Target, an MBG domain-containing protein from Komagataeibacter: MTITAQNYILYRTTALTYQPASYTGIDGKTVTPAAVTTQAVGYVVGTQMLFSLTGITVPAGFAYALDADGKYPVGSIYTPPAAS

Starting nanobody (VHH): EVQLVESGGGVVQPGGSLRLSCAASGFTFSEYNMYWYRQAAGIERELIASITSNGVTEYVDSVKGRFTISRDNSENTMYLQMNSLRAEDTGLYYCAAWTLGYDGYARNYWGQGTLVTVSS

Predicted complex (target, then binder):
Amino acid sequence: MTITAQNYILYRTTALTYQPASYTGIDGKTVTPAAVTTQAVGYVVGTQMLFSLTGITVPAGFAYALDADGKYPVGSIYTPPAAS
Amino acid sequence: EVQLVESGGGVVQPGGSLRLSCAASGFTFSEYNMYWYRQAAGIERELIASITSNGVTEYVDSVKGRFTISRDNSENTMYLQMNSLRAEDTGLYYCAAWTLGYDGYARNYWGQGTLVTVSS
């Protein structure tokens, strides 16, 4: 048995959005623009060599996955396998 | 700003011991997982030891039983105790902290490295 580091990805499970500021329109009414998604669900935010996920705290809104072959660089979209 | 400063490297005979330190600043040290890497000439950096924020340790097989990673959260310092050193342990040793930045990306932050030379 050999313990070696393997490539893991950290990806979003909730989108990162930016909420543009509200402003007063020409009619005097408040306008709230739609939120802008800057990182979609599945967006890979980083890669890391790890021995395992044991004891790793997962940040809220993210998940780790093994990517031993390096298929998912930062900026790509990872879709976890369907449950069935 | 994140800063990591390694120290404790030097020249040692085979079978000898060294203790490396990694002094950290610019982040809440106790909340982050910390890592030791080494790099021999002409080779990519290799992860050799890890310690989670709650103290779980893992090692690459080539150092297991000889090296011990530890941390002192009150001193913002991580250590690597290196025993039974071998010529193949020669290299530049880096500490790293894995962080999720405000720019929305996660990455290792690296120290400058401390050189360990094991020579007969």
């Amino acid at each position: 048995m050999t313990i070696t580091a393997q490539n893991y990805i950290l990806y979003r499970t909730t989108a990162l959005t930016y909420q543009p500021a509200s402003y007063t329109g020409i009619d005097g009414k408040t306008v709230t623009p739609a939120a802008v998604t800057t990182q979609a669900v599945g967006y890979v935010v980083g890669t890391q060599m790890l021995f395992s996920l044991t004891g790793i705290t997962v940040p809220a809104g993210f998940a780790y996955a093994l990517d031993a072959d390096g298929k998912y660089p930062v900026g790509s979209i990872y879709t976890p396998p369907a449950a069935s | 700003e994140v800063q990591l400063v390694e120290s404790g490297g030097g020249v040692v005979q085979p079978g000898g011991s060294l203790r490396l330190s990694c002094a950290a600043s610019g982040f809440t040290f106790s909340e982050y997982n910390m890592y030791w890497y080494r790099q021999a000439a002409g080779i990519e950096r290799e992860l050799i030891a890890s310690i989670t924020s709650n103290g779980v340790t893992e090692y690459v097989d080539s150092v297991k039983g000889r090296f011990t990673i530890s941390r002192d959260n009150s001193e913002n310092t991580m250590y690597l105790q290196m025993n039974s050193l071998r010529a193949e342990d020669t290299g530049l040793y880096y500490c790293a902290a894995w962080t999720l930045g405000y720019d929305g990306y996660a990455r290792n932050y690296w120290g400058q490295g401390t050189l360990v030379t094991v020579s007969s």

The site comprised target strand residues V45 to L50, the following loop through T57, and their neighbors. The binder's CDR3 paired with the backbone of target V45, while CDR2 and framework residues gathered around target F51. Numbering is sequential along each chain, and replacements always refer to the binder. All structures and binding effects were predicted computationally, with no experimental measurement.

The first design combined N33Y, G104M and Y105F. Binder N33 had grazed target I56, the G104 backbone had hydrogen-bonded to target Q39, and Y105 had bonded to target Y43 while packing against Y43, V45 and V74. Predicted affinity was lower. Y33 gained bonds to target T57 and M104 reached target L16, but bonds from binder positions 105, 35 and 61 to target Y43, Q48 and I3 disappeared, perhaps outweighing the gains.

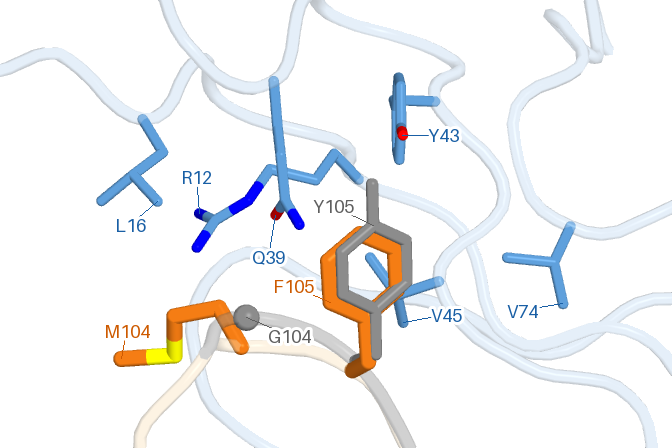
Y105F and G104M near target L16, Q39, Y43 and V45, with old side chains gray, new ones orange and target residues blue. Each close-up shows one of several predicted models, with close polar atoms joined by dashes; only those that persist from model to model count as bonds in the text.

W98F, T99L and Y105L were next applied to the starting sequence. Binder W98 had lain against target G46, T47 and Q48 and bonded to Y64; T99 had no stable contact, and Y105 met target Y43, V45 and V74. The combination was computed to be favorable and became the baseline. F98 added target L10, L105 kept target V45 and V74, and both side-chain hydrogen bonds vanished. Smaller nonpolar groups may have fitted better, although no replacement was isolated.

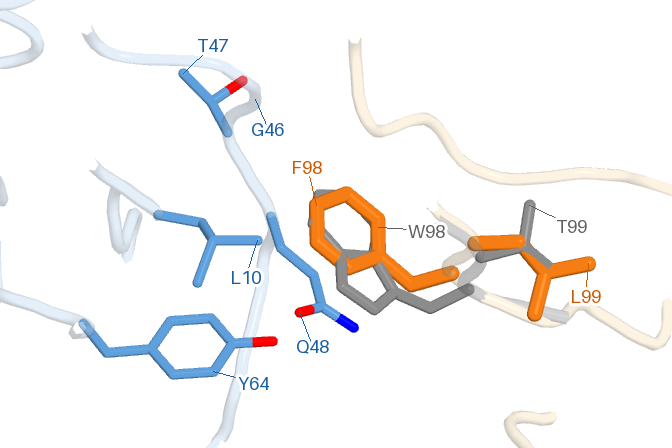
W98F and T99L with target L10, G46, T47, Q48 and Y64.

S50L, S53E and F98T altered residues that respectively met target F51, brushed T57 and covered the patch formed by L10 and G46 to Q48. This design was expected to be a far weaker binder. It could not be placed reliably on the target, leaving the cause unresolved.

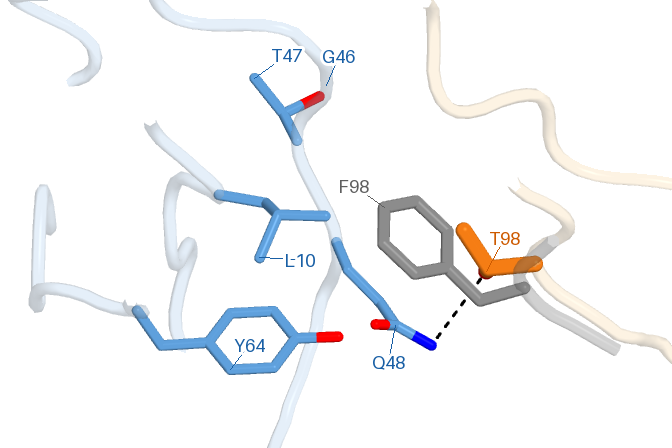
F98T beside target L10, Q48 and Y64.

Another design carried Y35P, S50I and L105I. Binder Y35 had bonded to target Q48 and touched L50, S50 had met target F51, and L105 target V45 and V74. Predicted affinity was essentially unchanged, and the baseline was kept. P35 and I105 largely disengaged while I50 stayed on target F51; new packing elsewhere, against target M49, G55 and I56, may have compensated.

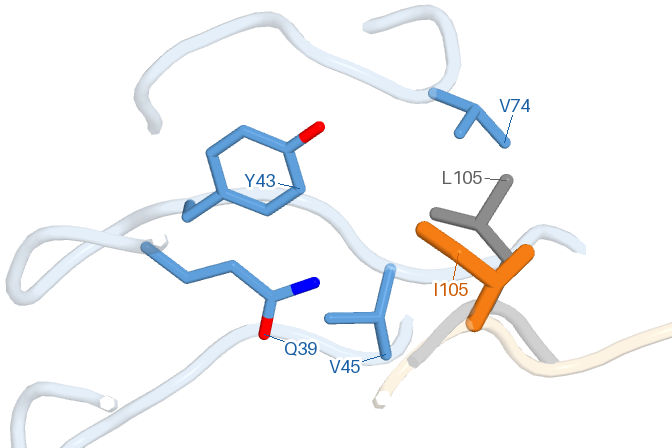
L105I with target Q39, Y43, V45 and V74.

F98D alone replaced the ring resting on target L10 and G46 to Q48. It was predicted to weaken binding greatly. No reliable arrangement emerged, plausibly because burying a carboxylate on this uncharged patch is costly.

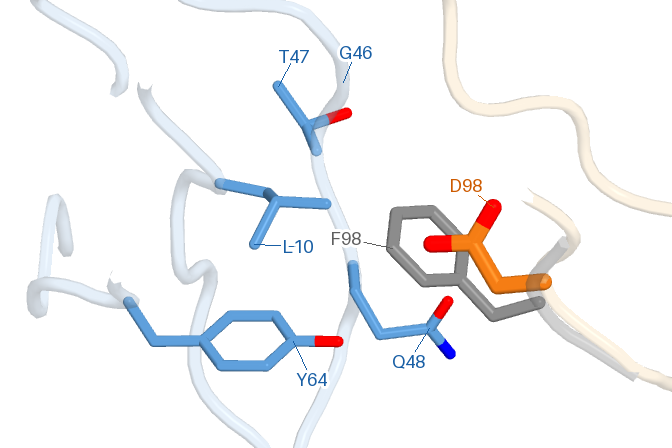
F98D near target L10, Q48 and Y64.

E58M was then paired with F98W. Binder E58 had touched target F51 and bonded to S52, while F98 covered the target L10 patch. The pair was computed to be strongly unfavorable. M58 contacted target F51 and S52 without the bond, W98 added packing against target Y64, and binder Y35 lost its bond to target Q48. The larger ring may have disturbed its neighbors, but its effect was inseparable from that of E58M.

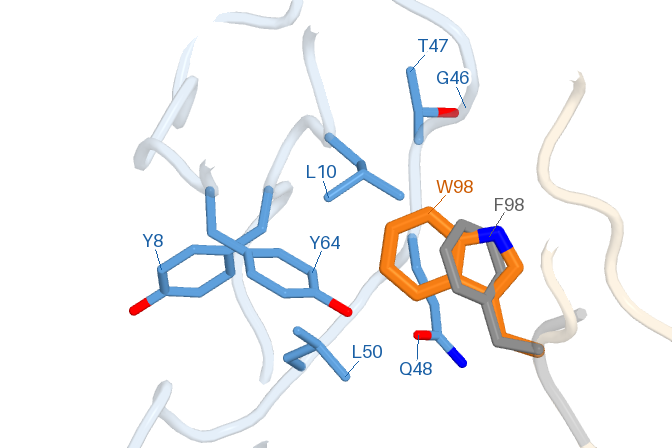
F98W among target Y8, L10, Q48, L50 and Y64.

E58V, Y59L and A106Y came together. Binder E58 had engaged target F51 and S52, Y59 had skimmed target I3 and F51, and A106 had paired with target V45. Little change in affinity was expected, and none was retained. Y106 kept the backbone bond and reached target L10, P59 and F62, but V58 could not bond to target S52 and binder L100 left target F62, suggesting an even trade.

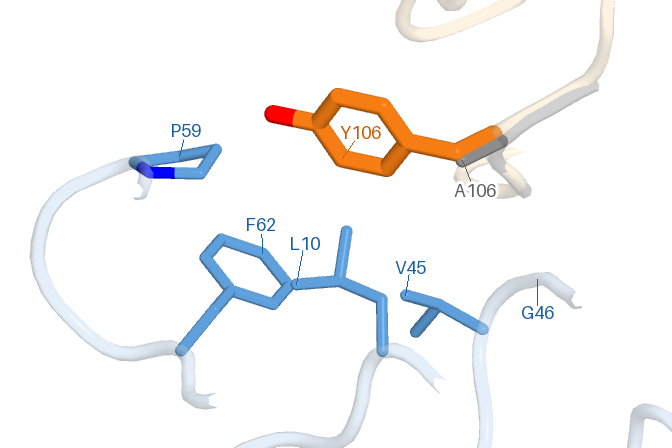
A106Y with target L10, V45, P59 and F62.

S53I and E58D changed a serine at the edge of target T57 and the glutamate bonded to target S52. The result was computed to be neutral, so the baseline stood. The shorter D58 retained only target F51, while binder N108 gained a possibly compensating bond to the target T47 backbone.

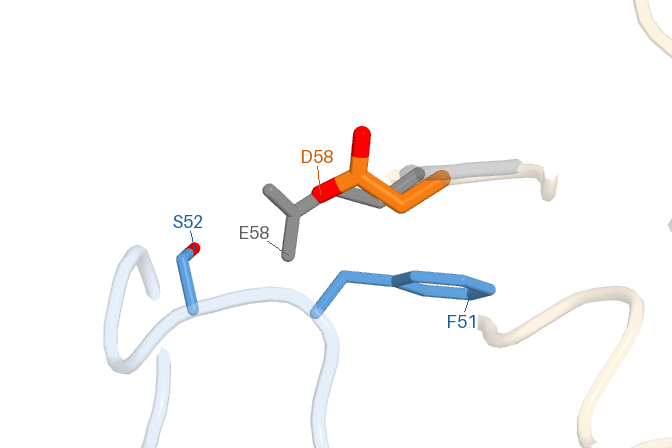
E58D beside target F51 and S52.

F98Q put an amide in place of the ring on target L10 and G46 to Q48. Predicted affinity stayed about level, and F98 was kept. Q98 lay against target Q48 and bonded to the T47 backbone, as did binder N108, so uncharged polar contacts could apparently substitute for some aromatic packing.

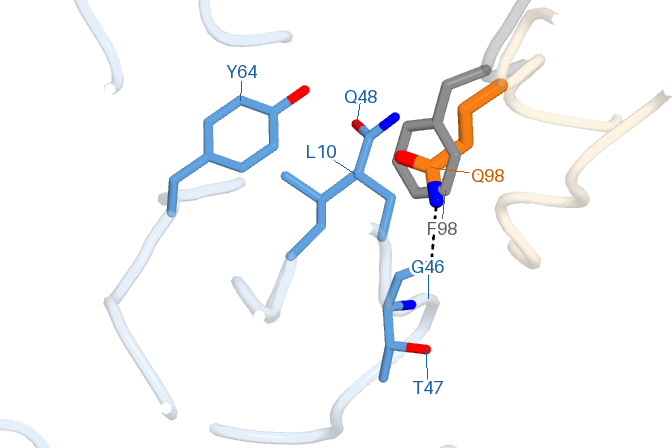
F98Q with target L10, T47 and Q48.

N33S, N54D and G104L involved two asparagines, lightly touching target G55 to T57, and the glycine bonded to target Q39. The design was expected to bind about as well as the baseline and was not adopted. L104 added target L16 and kept its backbone bond, a gain perhaps canceled by binder F98 losing target L10.

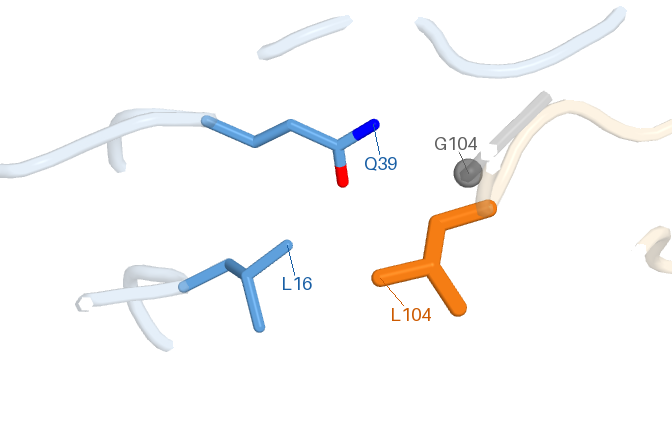
G104L near target L16 and Q39.

T52I and F98R replaced residues resting on target G55 and the L10 patch, respectively. Predicted affinity was much lower. No dependable complex was obtained; as with aspartate, charge at position 98 was a plausible cause, although T52I may have contributed.

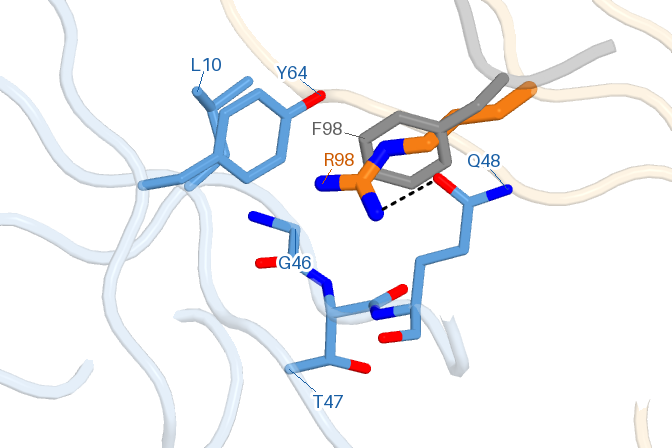
F98R beside target L10, Q48 and Y64.

N33F enlarged a residue that only brushed target I56 and T57. It was expected to reduce affinity. F33 settled against target G55 and I56 while binder F98 lost target L10, so bulk at the loop may have shifted CDR3.

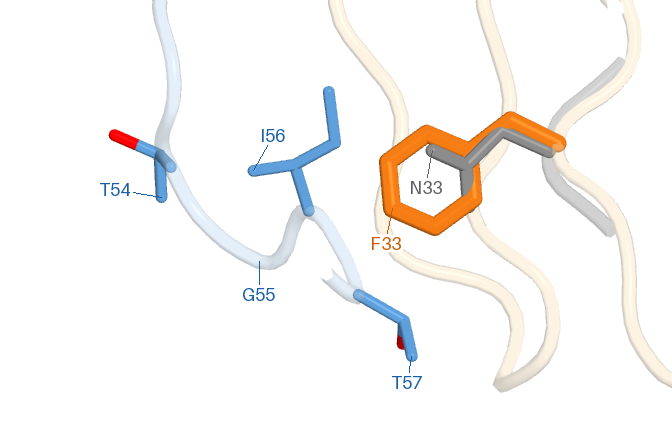
N33F along target T54 to T57.

In the next design, S50D, N54P and F98M replaced residues that touched target F51, grazed G55 and covered the L10 patch. The set was predicted to weaken binding. M98 met target L10, Q48 and Y64, but D50 nearly left target F51 and binder L105 lost target V45 and V74. Diminished hydrophobic packing was a likely reason.

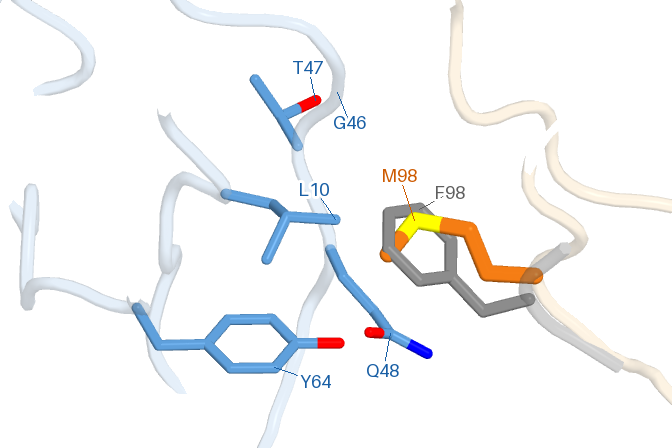
F98M with target L10, Q48 and Y64.

G104E was combined with N108L. Binder G104 had offered only its backbone bond to target Q39, and N108 had scarcely reached target Q48. The pair was expected to enhance affinity and became the baseline. E104 kept the bond and lay against target L16, L108 remained peripheral, and binder Y35 added packing on target Q48. This packing may have helped, although reaching L16 had not sufficed in the designs containing M104 or L104.

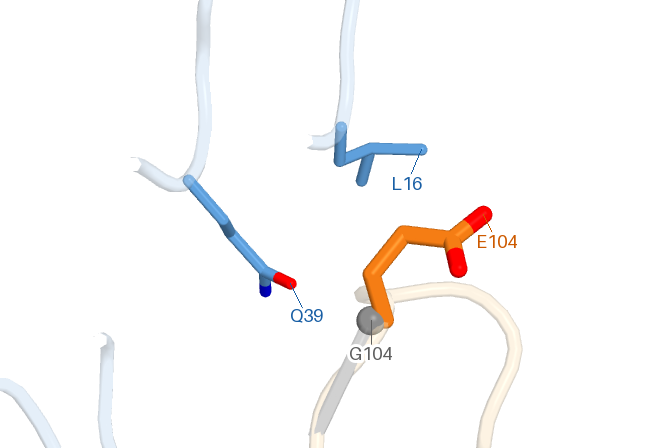
G104E near target L16 and Q39.

Y32S removed a CDR1 ring that had no persistent target contact. Predicted affinity was higher, and the replacement was carried forward. S32 also stayed off the target, but binder N33 and T52 gained bonds to the backbones of target T57 and G55, while binder L47 lost target A5. The smaller residue probably let its neighbors settle against the target loop.

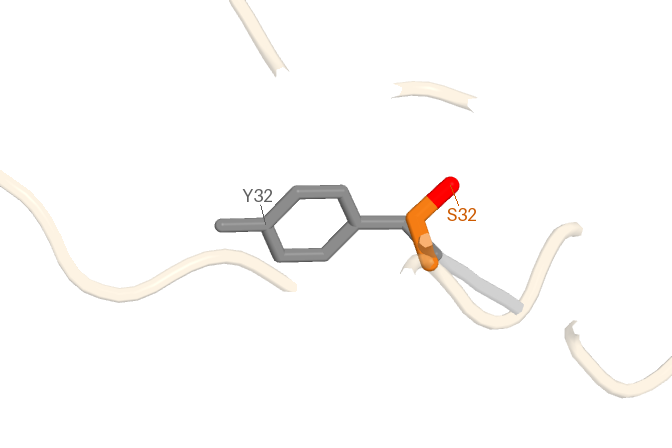
Y32S, with no target residue near enough to be drawn.

N54V changed a residue in glancing contact with target G55. It was computed to make little difference and was set aside. V54 remained equally marginal, consistent with a position contributing little.

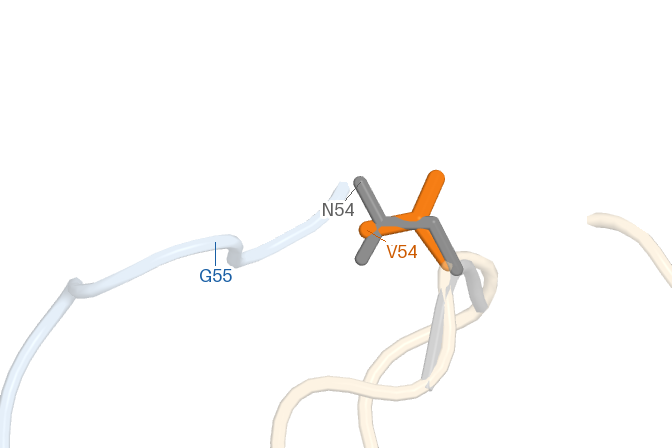
N54V beside target G55.

N33T replaced the asparagine that now rested on target T57 and bonded to its backbone. This design was expected to be a weaker binder. T33 merely grazed target I56, binder T52 lost its bond to target G55, and binder F98 left target Y64. The short, branched threonine presumably could not reproduce the amide's reach.

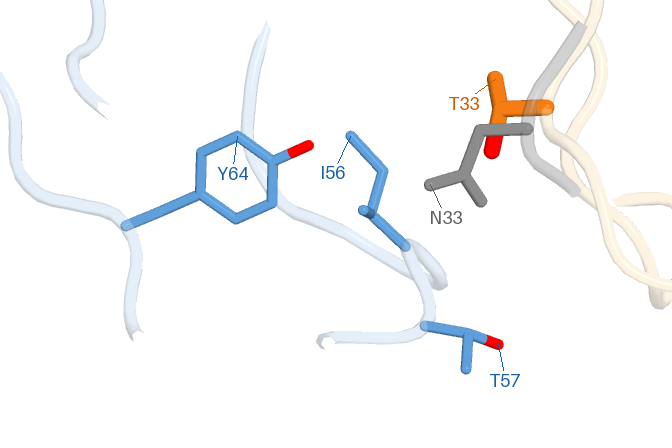
N33T with target I56, T57 and Y64.

The best design carried Y32S, W98F, T99L, G104E, Y105L and N108L, with a confidently modeled interface and far higher predicted affinity than the start: EVQLVESGGGVVQPGGSLRLSCAASGFTFSESNMYWYRQAAGIERELIASITSNGVTEYVDSVKGRFTISRDNSENTMYLQMNSLRAEDTGLYYCAAFLLGYDELARLYWGQGTLVTVSS

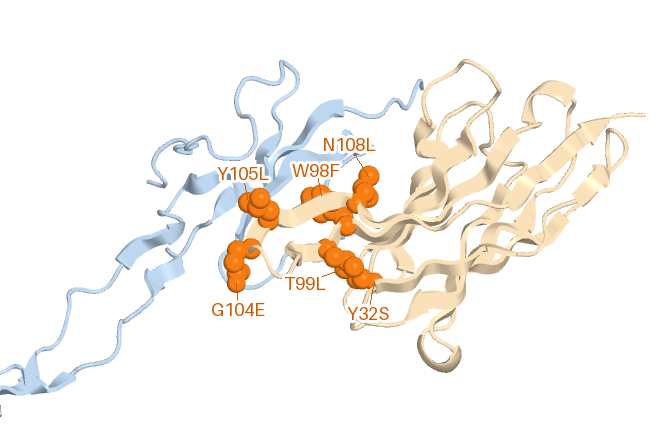
The final complex, with the target pale blue, the binder pale orange and side chains differing from the start as orange spheres.

Overall, the predictions favored a CDR3 held by backbone bonds from binder positions 104 and 106 to target Q39 and V45. The best combination placed phenylalanine at 98 over target L10 and G46 to Q48, leucine at 105 against target V45 and V74, and glutamate at 104 against target L16. Glutamine was also tolerated at 98. Elsewhere, binder Y35 bonded to target Q48, and binder L47, E58 and V60 surrounded target F51.

Along the target loop, the predictions favored hydrogen bonds from binder N33 and T52, supported by a small residue at 32. They argued against aromatic residues or threonine at 33 and against charge at 98, most directly aspartate. Extra contacts at one position were of little predicted value when they came at the expense of established ones elsewhere.